The target was a dATP/dGTP diphosphohydrolase MazZ domain-containing protein from Bacteroidota.

Target sequence: MDIIALEKERLEWSLRTFTEATPMGSLQKAKEEIREIEEDITKNIKNPVEYADAIMCIFDVAARMGISAEEVMIAYEEKLTINMKRTWKKNSNNSYSHIKS

Starting antibody Fv, with the heavy chain (HC) and light chain (LC) each numbered sequentially: VH: EVQLQESGPSLVKPSQTLSLTCSVTGDSVTDKSWSWIRKFPGNKLEYMGYILASGRTFYHPSLKSRISITRDTSKNQYYLQLNSVTTEDTATYYCASLRGDVWGAGTTVTVSS VL: DIVLTQSPATLSVTPGDSVSLSCRASQSVGASLHWYQQKSHESPRLLIKYASQSLSGIPSRFSGSGSGTDFTLSINSVETEDFGMYFCQQSYTSPYTFGGGTKLEIK

All structures and effects on binding described here came from computer prediction, not laboratory measurement.

## Mutant 1: LC positions 50, 91 and 96

For the combined swaps LC Y50N, S91W and Y96M, the predicted verdict on binding was strongly unfavorable. In the starting design, which served as the first template, LC Tyr50 (CDR-L2) and LC Ser91 (CDR-L3) both hydrogen-bonded to target Glu71, while LC Tyr96 grazed target Ile74. The mutant could not be placed reliably on the target. Shortening one partner of Glu71 while greatly enlarging another may have disrupted that site, but no single swap could be blamed.

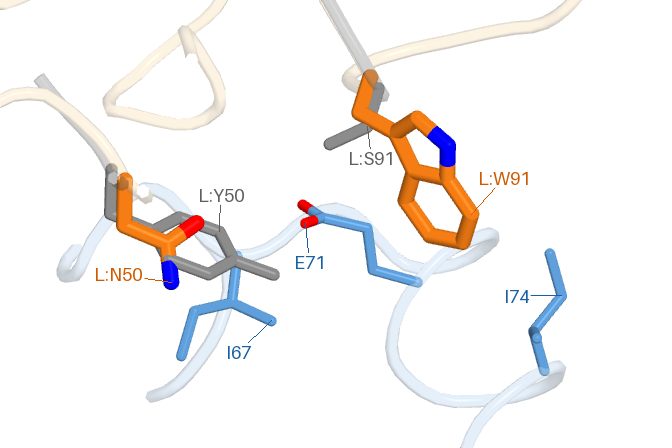
LC S91W and Y50N near target Ile67, Glu71 and Ile74, with old side chains in gray, new ones in orange and target residues in blue. Only one of the repeated predictions is pictured each time, with dashes for its possible hydrogen bonds; some don't hold up in repeat predictions, and the text doesn't count them.

## Mutant 2: HC position 54

After HC S54W, modelled binding fell far below that of the template. HC Ser54, in CDR-H2, had rested against target Glu77 and hydrogen-bonded to it. With tryptophan there, no dependable complex emerged, perhaps because a bulky indole could not fit where a small hydroxyl had met the helix.

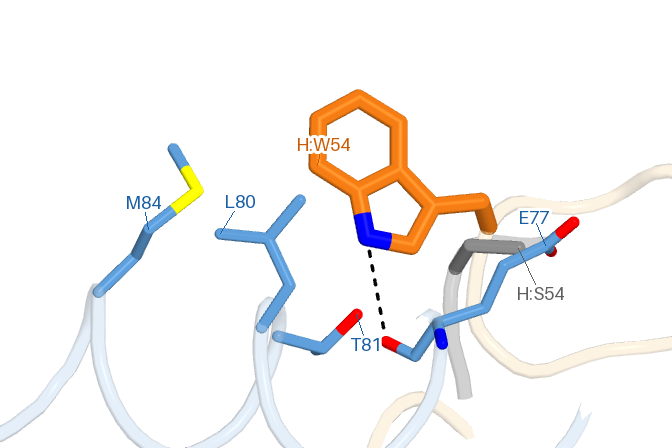
HC S54W beside target Glu77, Leu80, Thr81 and Met84.

## Mutant 3: LC position 92

Introducing LC Y92Q gave much looser predicted binding. LC Tyr92, in CDR-L3, had lain against target Ser68 and hydrogen-bonded to it through the backbone. Glutamine could in principle make the same backbone bond, yet the mutant's position on the target was uncertain. This suggested that the broad aromatic side chain mattered in its own right.

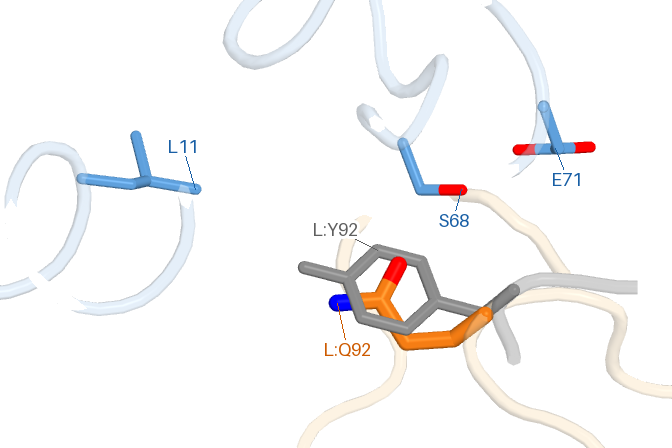
LC Y92Q with target Leu11, Ser68 and Glu71.

## Mutant 4: HC position 53, LC positions 31 and 94

HC A53N, LC A31K and LC S94T together yielded a tighter predicted binder than the template. HC Ala53 had only packed against target Thr81, whereas asparagine also reached target Glu78 and hydrogen-bonded to its backbone. LC Lys31 kept the alanine's packing and backbone-to-backbone bond with target Gly66. LC Thr94 preserved the serine's hydrogen bonding to target Glu70 and, with its extra methyl group, now packed there too. Nearby, HC Arg56 settled against target Glu77.

The mutant thus added contacts while retaining the old ones, although the credit could not be divided among the swaps. It became the template.

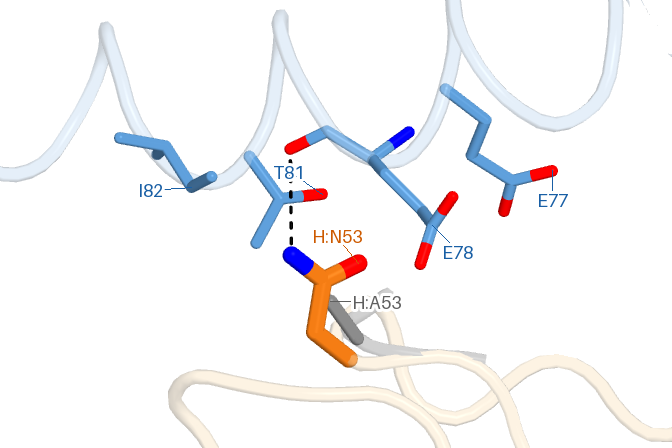
HC A53N among target Glu77, Glu78, Thr81 and Ile82.

## Mutant 5: LC position 91

The computed verdict on LC S91R was favorable. The contacts did not explain this: the serine's hydrogen bond to target Glu71 gave way to a glancing touch, and LC Ser32 lost its bond to the backbone of target Gly66. A positive charge may simply have suited this glutamate-rich surface, even without a salt bridge. Arg91 was carried forward in the template.

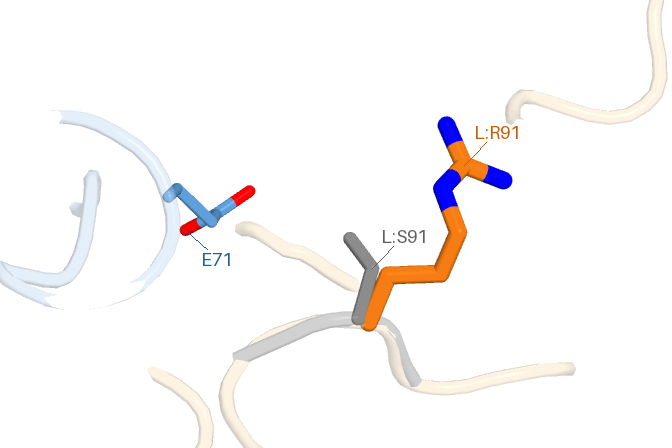
LC S91R next to target Glu71.

## Mutant 6: HC position 52

With HC L52R, predicted binding moved sharply downward. HC Leu52, in CDR-H2, had packed against target Ile74 and Glu77, and the arginine mutant found no convincing binding position. Despite the nearby acid, this spot seemed to need a compact, nonpolar side chain.

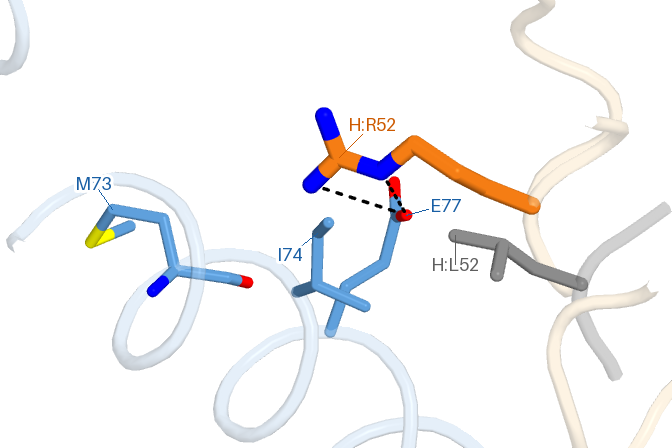
HC L52R facing target Met73, Ile74 and Glu77.

## Mutant 7: LC position 92

When LC Y92D was introduced, the model showed much looser binding. Aspartate kept the backbone hydrogen bond to target Ser68 but lost the tyrosine's packing. The bonds from LC Lys31 to target Gly66 and from LC Thr93 to target Glu70 also disappeared. The short side chain probably left this stretch poorly supported, and its negative charge may have been unwelcome near the target's glutamates.

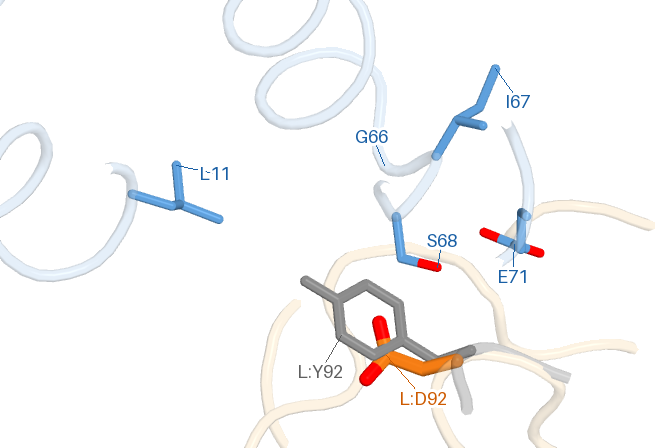
LC Y92D with target Leu11, Gly66, Ile67, Ser68 and Glu71.

## Mutant 8: HC positions 50 and 52, LC position 94

The mutant carrying HC Y50I, HC L52W and LC T94Y was predicted to bind far more loosely than the template. Previously, HC Tyr50 had brushed target Ile74, HC Leu52 had packed on Ile74 and Glu77, and LC Thr94 had hydrogen-bonded to target Glu70. No trustworthy pose remained. Crowding by the new aromatic rings was plausible, though the swaps could not be judged separately.

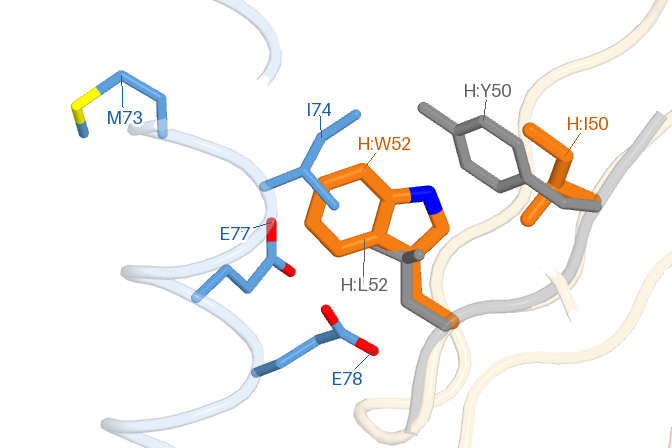
HC L52W and Y50I, overlaid on the template's pose, near target Met73, Ile74, Glu77 and Glu78.

## Mutant 9: HC position 52

For HC L52F, the prediction was strongly unfavorable. Phenylalanine packed against target Ile74 and Glu77 just as leucine had, so the contacts alone gave no reason. Arginine, tryptophan and phenylalanine are all larger than leucine, however, which suggested that space here was limited and that hydrophobicity was not enough.

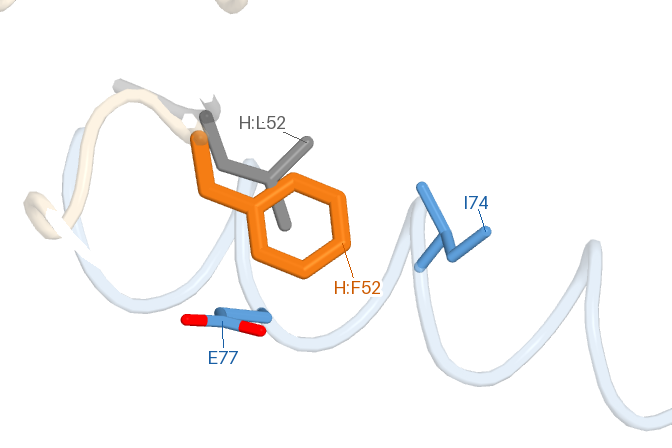
HC L52F against target Ile74 and Glu77.

## Mutant 10: LC position 50

Relative to the template, LC Y50R moved modelled binding upward. The tyrosine had offered target Glu71 a neutral hydrogen bond. Arginine formed a salt bridge with that glutamate and also hydrogen-bonded to the backbone of target Gly66. Its long reach and charged guanidinium group apparently let it engage the helix and the adjoining loop at once. This mutant became the template.

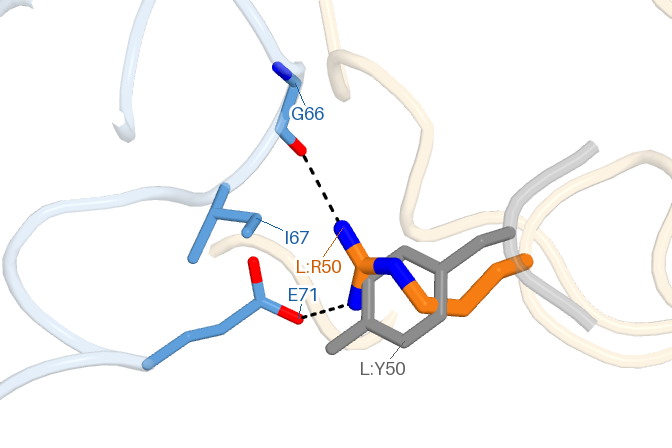
LC Y50R with target Gly66, Ile67 and Glu71.

## Mutant 11: HC position 54, LC positions 91 and 92

Introducing HC S54R, LC R91V and LC Y92H led to looser predicted binding. HC Arg54 still packed on target Glu77 but lost the serine's hydrogen bond and formed no salt bridge. LC Val91, like the arginine before it, only skimmed target Glu71, and LC His92 kept the tyrosine's contacts with target Ser68.

Elsewhere, LC Ser32 regained its bond to target Gly66, but HC Leu52 came away from target Ile74 and LC Thr93 lost its bond to target Glu70. These losses, or the removal of the charge at LC position 91, could have accounted for the decline.

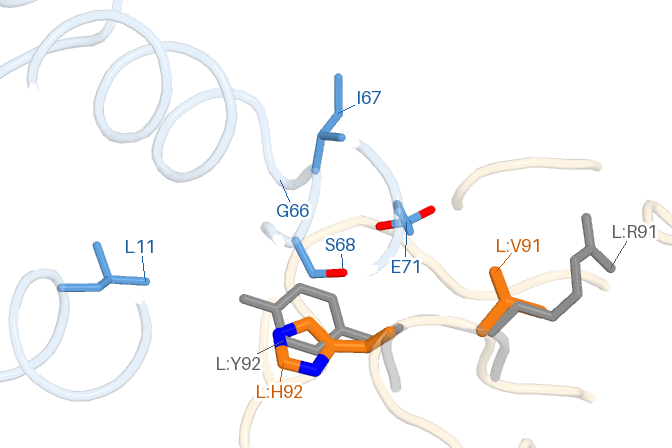
LC Y92H and R91V near target Leu11, Gly66, Ile67, Ser68 and Glu71.

## Mutant 12: LC position 30

LC G30D produced a far looser binder in the model. LC Gly30, in CDR-L1, had made only faint contact with target Gly66. Aspartate packed against it, but neighboring LC Lys31 lost its backbone bond to that same glycine, and HC Leu52 lost contact with target Ile74. Adding a side chain may have disturbed the close approach of the two backbones.

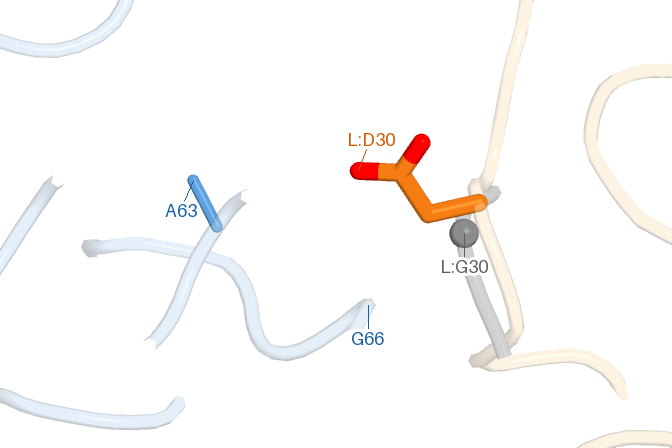
LC G30D beside target Ala63 and Gly66.

## Mutant 13: HC positions 30 and 33, LC position 30

The predicted verdict on HC T30L, HC S33Q and LC G30R together was strongly unfavorable. In CDR-H1, HC Leu30 gave up the threonine's hydrogen bonding to target Lys85 and made no lasting contact. HC Gln33 merely packed on target Glu78, where serine had hydrogen-bonded. LC Arg30 gained packing on target Gly66 and a bond to the backbone of target Ala63.

Against that gain, HC Leu52 left target Glu77, LC Thr93 lost its bond to target Glu70, and LC Lys31 lost its backbone bond to Gly66. No swap was isolated, but that backbone bond had now broken with either an acidic or a basic replacement for LC Gly30, hinting that the problem there was size.

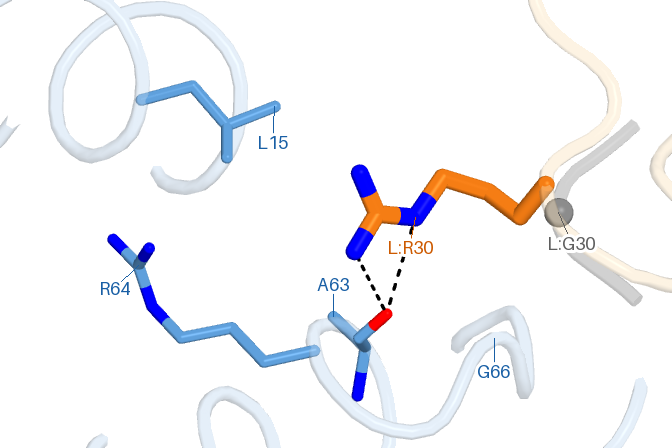
LC G30R with target Leu15, Ala63, Arg64 and Gly66.

## Mutant 14: LC position 92

After LC Y92R, computed binding declined. Arginine retained the backbone bond and packing at target Ser68, although LC Thr94 no longer packed on target Glu70. The penalty was milder than those of glutamine and aspartate in earlier templates. A long, flexible side chain seemed able to replace the tyrosine ring only in part.

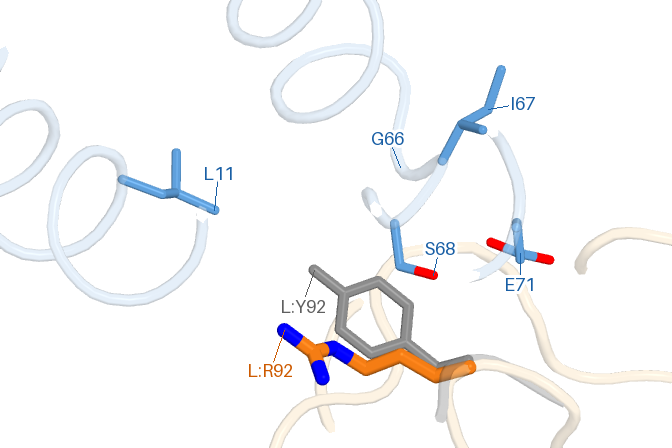
LC Y92R with target Leu11, Gly66, Ile67, Ser68 and Glu71.

## Mutant 15: LC position 94

With LC T94K, predicted binding held about steady. Lysine kept the backbone hydrogen bond and packing at target Glu70, but lost the threonine's side-chain bond and made no salt bridge. HC Leu52 also lost its packing on target Ile74. The added charge brought no evident benefit, and the template kept threonine.

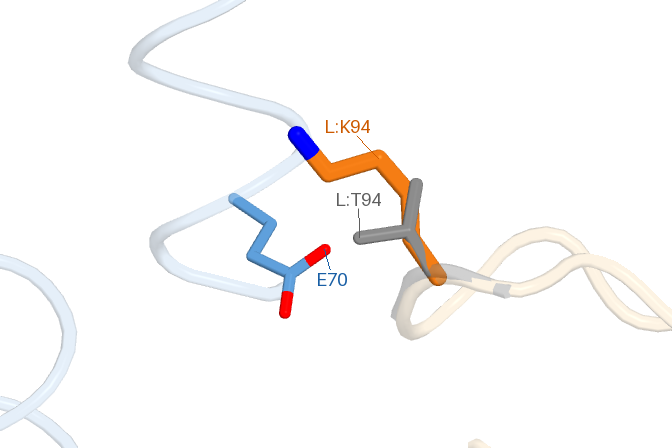
LC T94K beside target Glu70.

## Mutant 16: LC position 94

LC T94V was predicted to bind about as tightly as the template. Valine resembles threonine in shape but lacks its hydroxyl, so the side-chain hydrogen bond to target Glu70 vanished while the backbone bond and packing stayed. As with lysine, the hydroxyl appeared dispensable. The template was left unchanged.

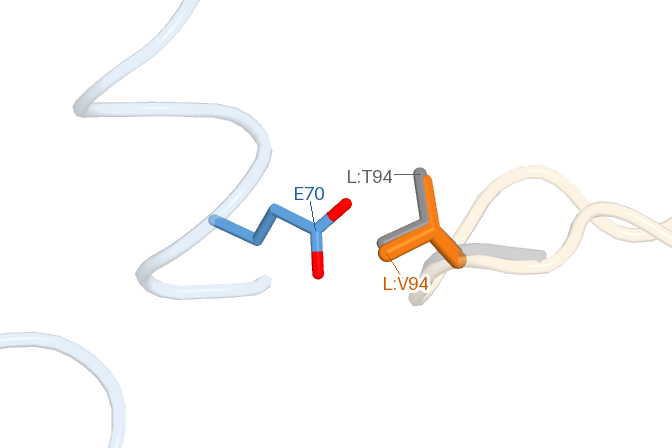
LC T94V beside target Glu70.

## Mutant 17: HC position 53

For HC N53R, the modelled verdict was unfavorable. Arginine kept the packing on target Glu78 and Thr81 and extended it to Ile82, but lost the asparagine's bond to the Glu78 backbone. At target Lys85, HC Thr30 lost its backbone bond and HC Asp31 its salt bridge, while HC Leu52 slipped off target Ile74. The longer, positive side chain may have displaced or repelled Lys85.

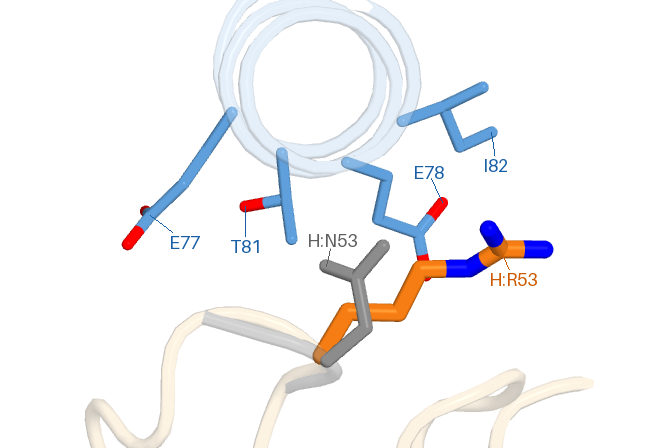
HC N53R among target Glu77, Glu78, Thr81 and Ile82.

## What the target favored

The best design was mutant 10, which carried HC A53N and LC A31K, Y50R, S91R and S94T. It had a confidently modelled interface and was predicted to bind far better than the starting antibody.

Final sequence: VH: EVQLQESGPSLVKPSQTLSLTCSVTGDSVTDKSWSWIRKFPGNKLEYMGYILNSGRTFYHPSLKSRISITRDTSKNQYYLQLNSVTTEDTATYYCASLRGDVWGAGTTVTVSS VL: DIVLTQSPATLSVTPGDSVSLSCRASQSVGKSLHWYQQKSHESPRLLIKRASQSLSGIPSRFSGSGSGTDFTLSINSVETEDFGMYFCQQRYTTPYTFGGGTKLEIK

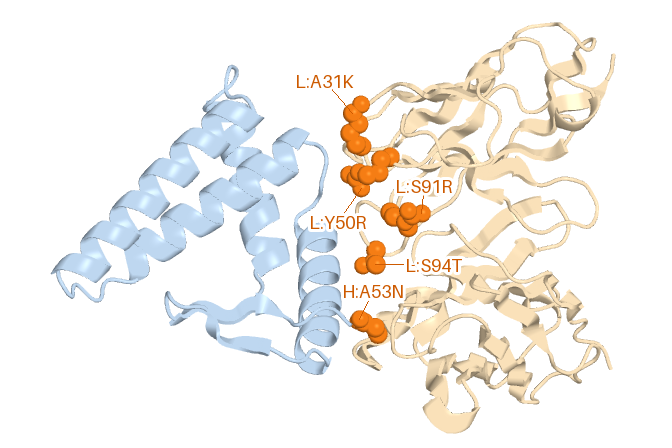
The final complex, with the target in pale blue, the binder in pale orange and the side chains that differ from the start as orange spheres.

On the light chain, the predictions favored positive charge around target Glu71, with arginine at positions 50 and 91 alongside the hydrogen bond from LC Ser32. The adjoining target loop was held largely through backbone bonds, from LC Lys31 to Gly66 and from LC Tyr92 to Ser68, and these fared best with glycine at LC position 30 and tyrosine at 92. Target Glu70 was met by LC Thr93 and the backbone of LC position 94, where threonine, valine and lysine served about equally.

On the heavy chain, the predictions favored leucine at position 52 against target Ile74 and Glu77, and small polar residues along the helix: HC Ser54 at Glu77, HC Ser33 and Asn53 at Glu78, and HC Thr30 at Lys85. Salt bridges ran from HC Arg56 to target Glu77, from HC Arg99 to target Glu78 and from HC Asp31 to target Lys85.

The predictions argued against larger side chains at HC positions 52 to 54, against filling in LC Gly30 and against replacing LC Tyr92. Even on this acidic surface, added positive charge was favored only where it appeared to fit without disturbing the packing and backbone bonds around it.